# Antibody mutations at the surface of FeoA

The target was the Fe2+ transport system protein FeoA from Eubacteriales: MLLSLAPLGDVHQVKAIWAGDKVKNALEEAGITVDCELVVVLRPCEDSLIVRVKDKRIAISGALARKIIV

The starting design was an antibody Fv: VH: QVQLVQSGAEVKKPGASVKVSCKASGYTFTDYFMHWVRQAPGQGLEWMGRIDPDDDDKKYAPRLQDRVTMTRDTSTSTVYMELSSLRSEDTAVYYCARSAVEEGMDYWGQGTTVTVSS VL: DVVMTQSPLSLPVTLGQPASISCKSSQSLEDSNIPTFLHWFQQRPGQSPRRLIYKISERSSGVPDRFSGSGSGTDFTLKISRVEAEDVGVYYCMQENPHSSTFGQGTRLEIK

Here is the predicted structure of the unmutated complex.
Amino acid sequence: MLLSLAPLGDVHQVKAIWAGDKVKNALEEAGITVDCELVVVLRPCEDSLIVRVKDKRIAISGALARKIIV
Amino acid sequence: QVQLVQSGAEVKKPGASVKVSCKASGYTFTDYFMHWVRQAPGQGLEWMGRIDPDDDDKKYAPRLQDRVTMTRDTSTSTVYMELSSLRSEDTAVYYCARSAVEEGMDYWGQGTTVTVSS
Amino acid sequence: DVVMTQSPLSLPVTLGQPASISCKSSQSLEDSNIPTFLHWFQQRPGQSPRRLIYKISERSSGVPDRFSGSGSGTDFTLKISRVEAEDVGVYYCMQENPHSSTFGQGTRLEIK
Repeated sequence: MLLSLAPLGDVHQVKAIWAGDKVKNALEEAGITVDCELVVVLRPCEDSLIVRVKDKRIAISGALARKIIV
Repeated sequence: QVQLVQSGAEVKKPGASVKVSCKASGYTFTDYFMHWVRQAPGQGLEWMGRIDPDDDDKKYAPRLQDRVTMTRDTSTSTVYMELSSLRSEDTAVYYCARSAVEEGMDYWGQGTTVTVSS
Repeated sequence: DVVMTQSPLSLPVTLGQPASISCKSSQSLEDSNIPTFLHWFQQRPGQSPRRLIYKISERSSGVPDRFSGSGSGTDFTLKISRVEAEDVGVYYCMQENPHSSTFGQGTRLEIK
């Protein structure tokens, strides 16, 4: 399923990222890569998610969340 | 309502280049990939590649990789496909089509006929 | 590269009868390390293609429920429970992943 549709509070594993190398590198620097685990903590609005990866909270745009498969 | 409107028919000589445009309306342009698919007369569909208008990421079919270039202009919500070193085998109808991840091409342009003849 | 093979390539059908179109991939879409998806498209005479089915079995908006998709692994099927005159055209399967998309060669459906 797309990360944009993932239920709050559950642990999800990243299966694929349909973004270009620049975006993938930025995600990797934040700790988000294929096979990593994350939790959707909050949806402040339709265009934004907050995820937790280990002990970090990371804001993800709605556009980017629609390119990440969990 | 979603619309993809393509530029008009083209007639080219072998060795020339062609650039086809696809103007999107009725949705947020940068939220969807744009694909190009061609169809030679009496033949099936051939995927040429796609561009992500958001980050300019491009994927091209290996057979065409050396000759195809896709670009976009976010200010006009338009994607372009340029095919160089044209051959008679490139005579086809060229379609643009948008997609979301996992969902395939849900809306298609009207097609642009490109004829390559001596 | 994944090759998608359709059968039959030509499918004459009597009005009101069922039709079945097969699509086979050269590699299992389930065994890929990369999520890979299968879709079906219809192209009526003189028209642009339109999406019928996405993700194997999900009908697009406005597609009648006489169309259904199924399959797994390497073997996928599009079924039309009762063929109508408006169903004339060419049907394509397509696989996609983050790197590429590949169409089958198409199945021409005609009314006898």

Binder residues carry H: or L: for the heavy or light chain, and target residues have no prefix. Numbering is sequential along each chain.

The site centred on Trp18, in a target loop, and Lys67, in a helix. H:Phe33, H:Val101, L:Phe37, L:Glu96 and L:Pro98 surrounded the tryptophan, while H:Asp52 and H:Asp54 formed salt bridges with the lysine. Other contacts included Leu2, Gly20, Val23, Arg66 and Ile69. All structures and outcomes described here were computed, not measured.

## H:V101L

H:Val101, in CDR-H3, lay against Leu2, Trp18, Lys67 and Ile69. With leucine in its place, the candidate ranked worse than the starting design, which remained the template (the best design so far). Leucine reached the same residues, so the contacts did not explain the loss, though its extra bulk may have fitted poorly.

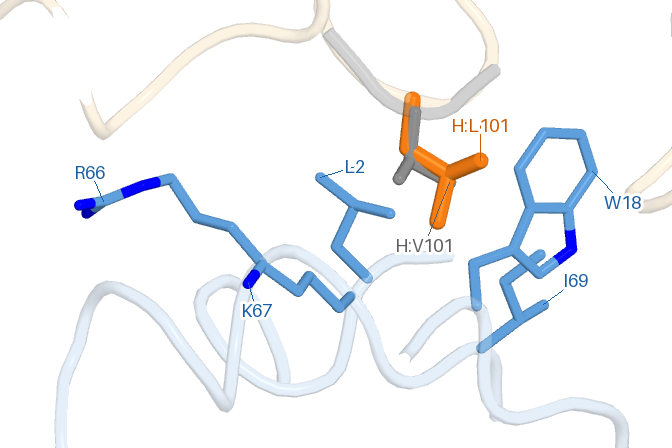
H:V101L beside Leu2, Trp18, Arg66, Lys67 and Ile69, with the old side chain gray, the new one orange and target residues blue. The close-ups each come from a single predicted structure, whose polar contacts are dashed; the text goes by what most predictions agree on, which may be fewer bonds.

## H:E102I + L:E96Y

Isoleucine replaced H:Glu102, which touched Leu2, and tyrosine replaced L:Glu96, which touched Trp18. Predicted binding was sharply reduced. The complex could not be modelled with confidence, leaving no reliable contacts to interpret, and neither mutation could be blamed individually.

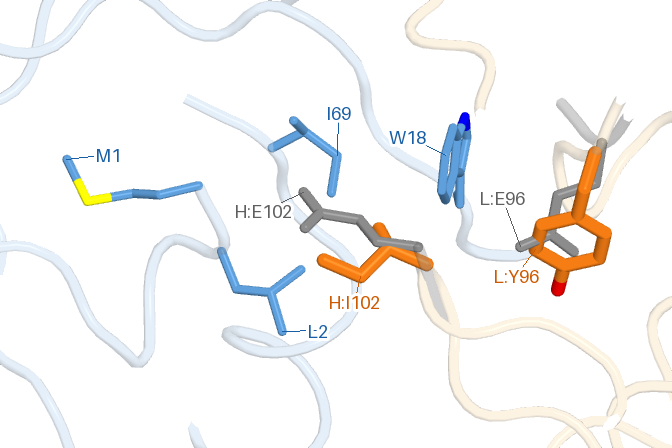
H:E102I + L:E96Y with Met1, Leu2, Trp18 and Ile69.

## L:N33H

L:Asn33, in CDR-L1, had no consistent contact with FeoA and was changed to histidine. Predicted binding was essentially unchanged, and the template stood. The histidine only grazed Lys15, probably too lightly to matter.

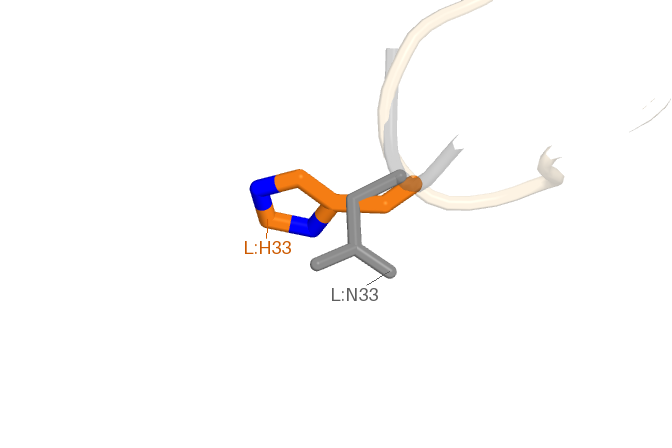
L:N33H, with no target residue near enough to draw.

## L:E96D

This mutation shortened L:Glu96, the CDR-L3 acid against Trp18, by one methylene. The candidate ranked better and became the template. Aspartate still touched Trp18, so no new partner accounted for the gain. A shorter side chain may have sat more comfortably beside the indole ring while preserving the charge.

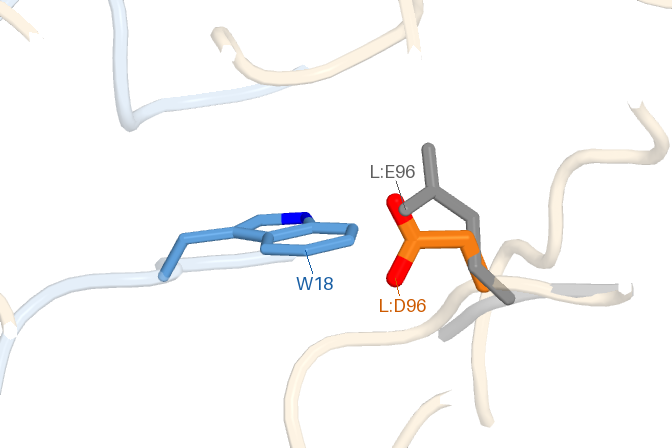
L:E96D next to Trp18.

## L:D96K

The new L:Asp96, beside Trp18, was then changed to lysine. This was expected to reduce affinity greatly, so aspartate stayed. Lysine still met Trp18, but H:Arg50 lost its contact with that ring, and H:Val101 lost Leu2 and Ile69. Gains elsewhere, including a salt bridge from H:Asp55 to Lys67, did not compensate. A long, positive side chain probably disturbed the packing around Trp18, perhaps by repelling H:Arg50.

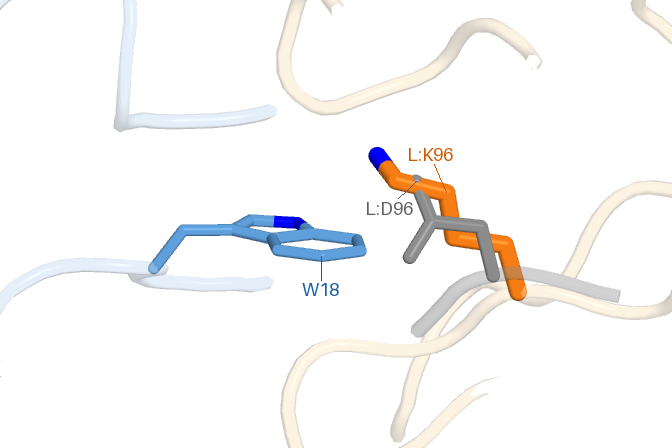
L:D96K next to Trp18.

## H:D55L

H:Asp55, in CDR-H2, hydrogen-bonded to the Gly20 backbone and rested against Val23. Substituting leucine reduced predicted binding. Leucine kept the Val23 contact, but its side chain could not form the hydrogen bond. Although H:Asp57 picked up a bond to Gly20, the bridge from H:Asp54 to Lys67 and the H:Arg50 contact with Trp18 disappeared. The position appeared to need a polar group.

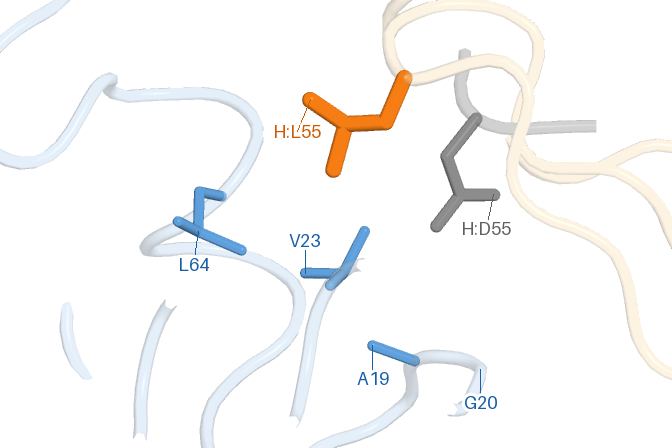
H:D55L with Ala19, Gly20, Val23 and Leu64.

## H:D31F

Phenylalanine replaced H:Asp31, a CDR-H1 residue that formed a salt bridge with Arg66. Predicted binding improved, and the mutation joined L:E96D in the template. The ring lay against Gly62, Ala63 and Arg66, and the residue's backbone hydrogen-bonded to Arg66. H:Phe33 and H:Asp55 also engaged Lys67 and H:Asp54 reached Ala63, while H:Arg50 left Trp18. Glycine and alanine leave a helix surface open to a flat ring, and covering it was plausibly worth more than the salt bridge.

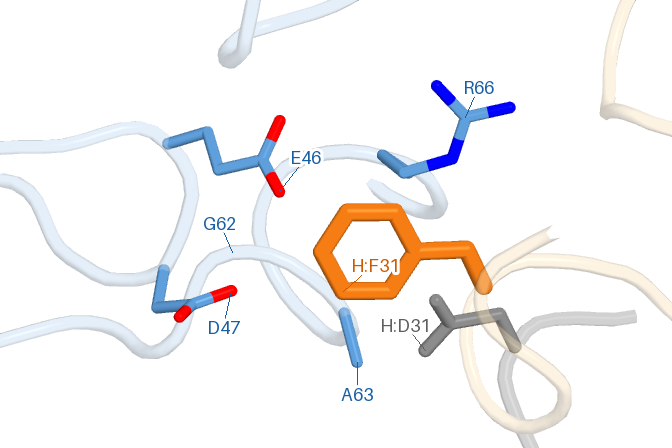
H:D31F with Glu46, Asp47, Gly62, Ala63 and Arg66.

## H:V101I

H:Val101, still touching Leu2, Trp18, Lys67 and Ile69, was changed to isoleucine, which keeps valine's branching and adds a carbon. The candidate ranked worse than the template. Its partners were the same, as they had been with leucine, and the two results suggested a space too tight for anything larger than valine.

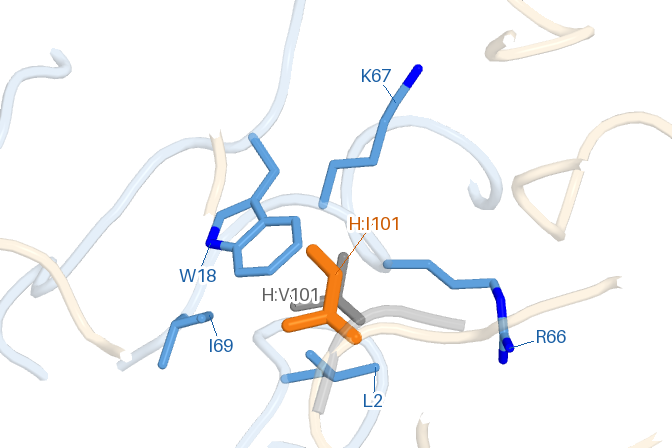
H:V101I among Leu2, Trp18, Arg66, Lys67 and Ile69.

## H:E102D

H:Glu102 touched Met1 and Leu2 at the target's N-terminus. Shortening it to aspartate left predicted binding about level, and glutamate was retained. Aspartate reached only Leu2, which implied that the Met1 contact contributed little.

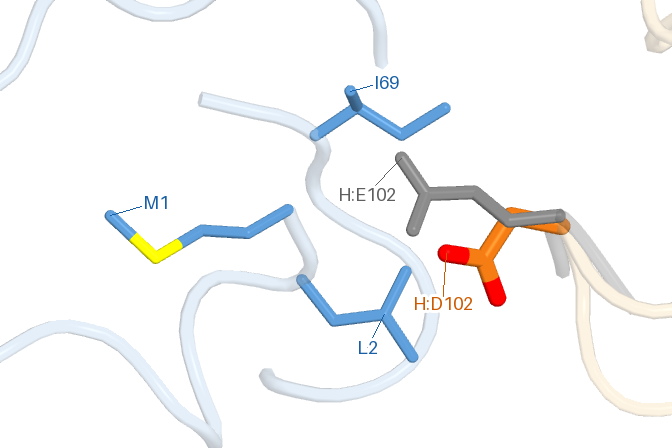
H:E102D with Met1, Leu2 and Ile69.

## H:Y32D

H:Tyr32, which only brushed Arg66, was replaced with aspartate. The candidate ranked about the same and was not adopted. Aspartate formed a salt bridge with Arg66, but H:Asp54 and H:Asp55 lost theirs with Lys67, so the gain and losses may have cancelled.

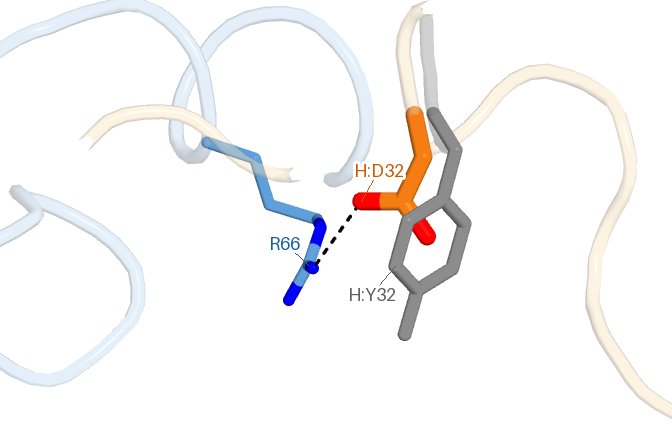
H:Y32D beside Arg66.

## H:D55E + L:N33H

H:Asp55, by now engaging Gly20, Val23 and Lys67, was lengthened to glutamate, and L:Asn33, still without a stable contact, became histidine. The pair was expected to enhance affinity, and both mutations entered the template. Glutamate kept the Gly20 hydrogen bond, the Val23 contact and the Lys67 salt bridge, and also reached Ala19. H:Arg50 returned to Trp18, while H:Val101 lost Lys67.

The histidine made no lasting contact and had been neutral alone in the starting design. The longer acid was therefore the likelier contributor, although it was never tested separately.

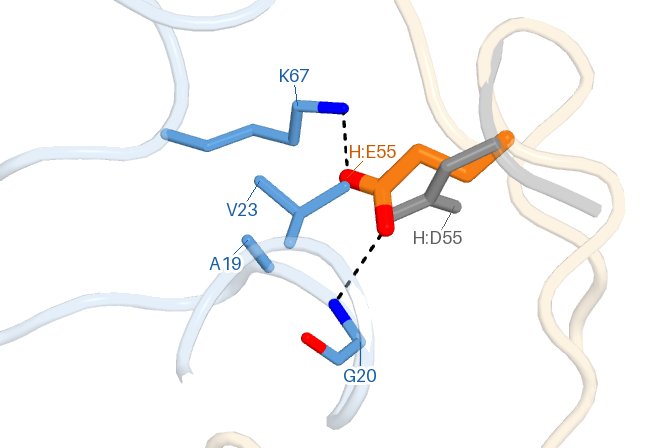
H:D55E with Ala19, Gly20, Val23 and Lys67.

## L:S32R

Arginine replaced L:Ser32, a CDR-L1 residue with no regular partner on FeoA. Predicted binding was effectively unchanged, so serine stayed. Even this long side chain found no stable contact, suggesting that the position lay outside the interface.

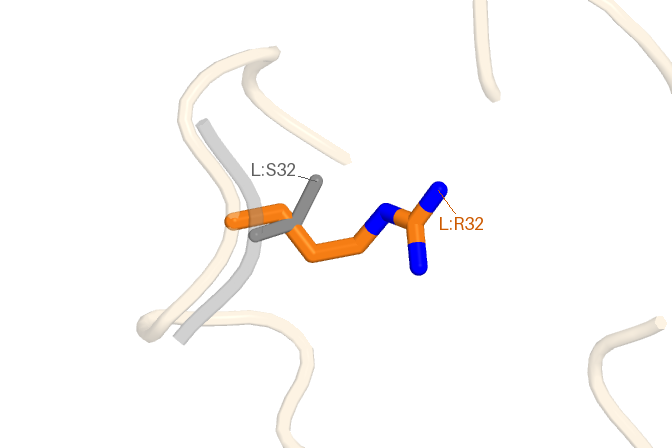
L:S32R, with no target residue close enough to show.

## L:N97S

L:Asn97, in marginal contact with Trp18, was changed to serine. The ranking hardly moved, and the template was kept. Serine touched the ring just as lightly. H:Arg50 lost its contact with Trp18, which suggested that this contact was not decisive by itself.

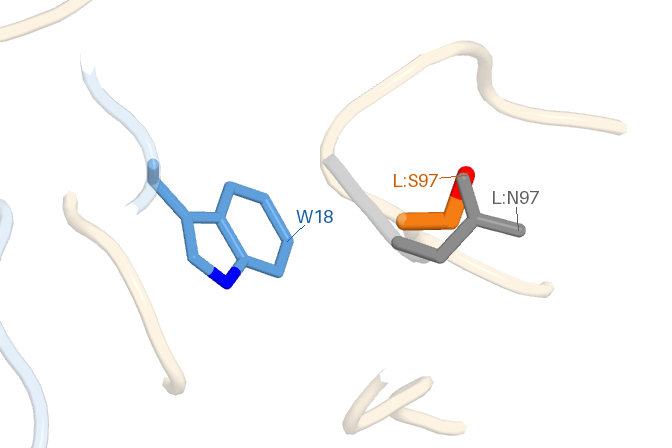
L:N97S near Trp18.

## H:T30I

H:Thr30 skimmed Ala63 and was replaced with isoleucine. This candidate ranked alongside the template and was set aside. Isoleucine also only skimmed Ala63, so its added hydrophobic surface probably went unused.

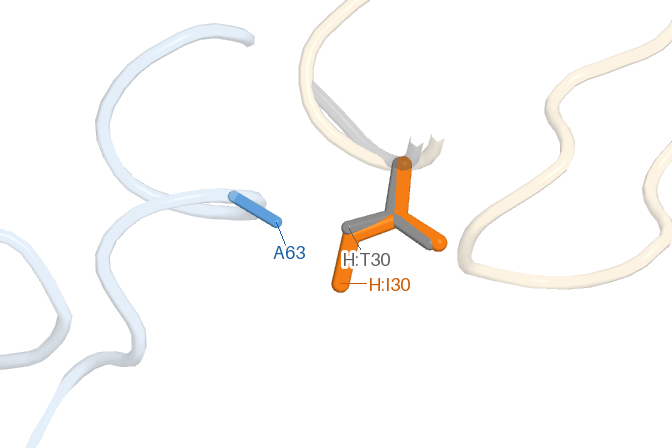
H:T30I near Ala63.

## H:F33V

H:Phe33, in contact with both Trp18 and Lys67, was changed to valine. Predicted binding was greatly reduced. Valine had no consistent contact with the target. The backbone hydrogen bond from H:Phe31 to Arg66 also vanished, as did the contacts of H:Arg50 with Trp18 and H:Asp57 with Gly20. L:Pro35 newly touched Trp18 without making up the loss. The phenyl ring seemed both to span the site and to hold its neighbours in position.

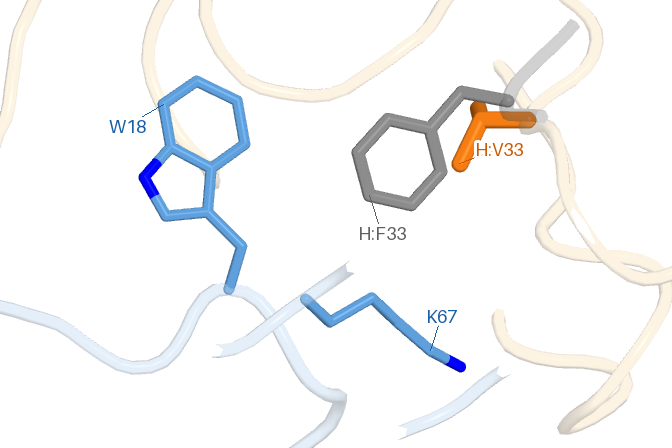
H:F33V with Trp18 and Lys67.

## H:D31F + H:D55E + L:N33H + L:E96D

The best design carried these four mutations, ranked far better than the start and had a confidently predicted interface.

Its sequence was: VH: QVQLVQSGAEVKKPGASVKVSCKASGYTFTFYFMHWVRQAPGQGLEWMGRIDPDEDDKKYAPRLQDRVTMTRDTSTSTVYMELSSLRSEDTAVYYCARSAVEEGMDYWGQGTTVTVSS VL: DVVMTQSPLSLPVTLGQPASISCKSSQSLEDSHIPTFLHWFQQRPGQSPRRLIYKISERSSGVPDRFSGSGSGTDFTLKISRVEAEDVGVYYCMQDNPHSSTFGQGTRLEIK

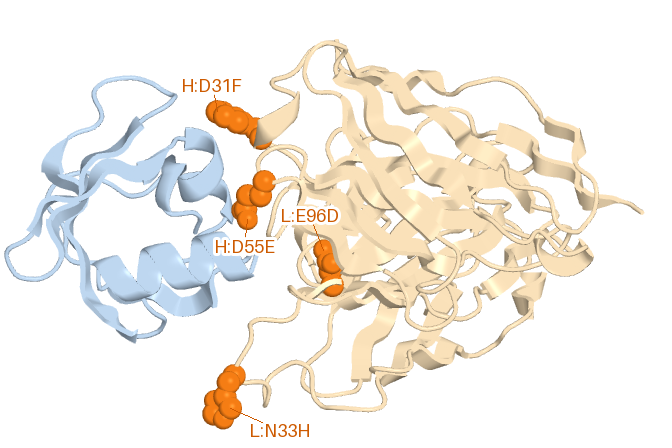
The final complex, with FeoA pale blue, the binder pale orange and the side chains that differ from the start as orange spheres.

## What the predictions favored

Around Trp18, the predictions favored a close fit: an aromatic ring at H:33, valine at H:101 against Leu2 and Ile69, and a short acid at L:96. L:Phe37 and L:Pro98 also lined the tryptophan but were never varied.

At Lys67, the favored design presented an acidic cluster of H:Asp52, H:Asp54 and H:Glu55. Only H:55 was varied, and it did best as an acid that also bonded to the Gly20 backbone, probably glutamate. Near Arg66, phenylalanine at H:31 covering Gly62 and Ala63 was preferred to a salt bridge, and adding a bridge from H:32 brought no net gain.

The changes to avoid, by these predictions, were enlarging H:Val101, removing the H:Phe33 ring, placing leucine at H:55 or lysine at L:96, and combining H:E102I + L:E96Y. Single mutations at the fringe, at H:30, L:32, L:33 and L:97, left predicted binding about where it was.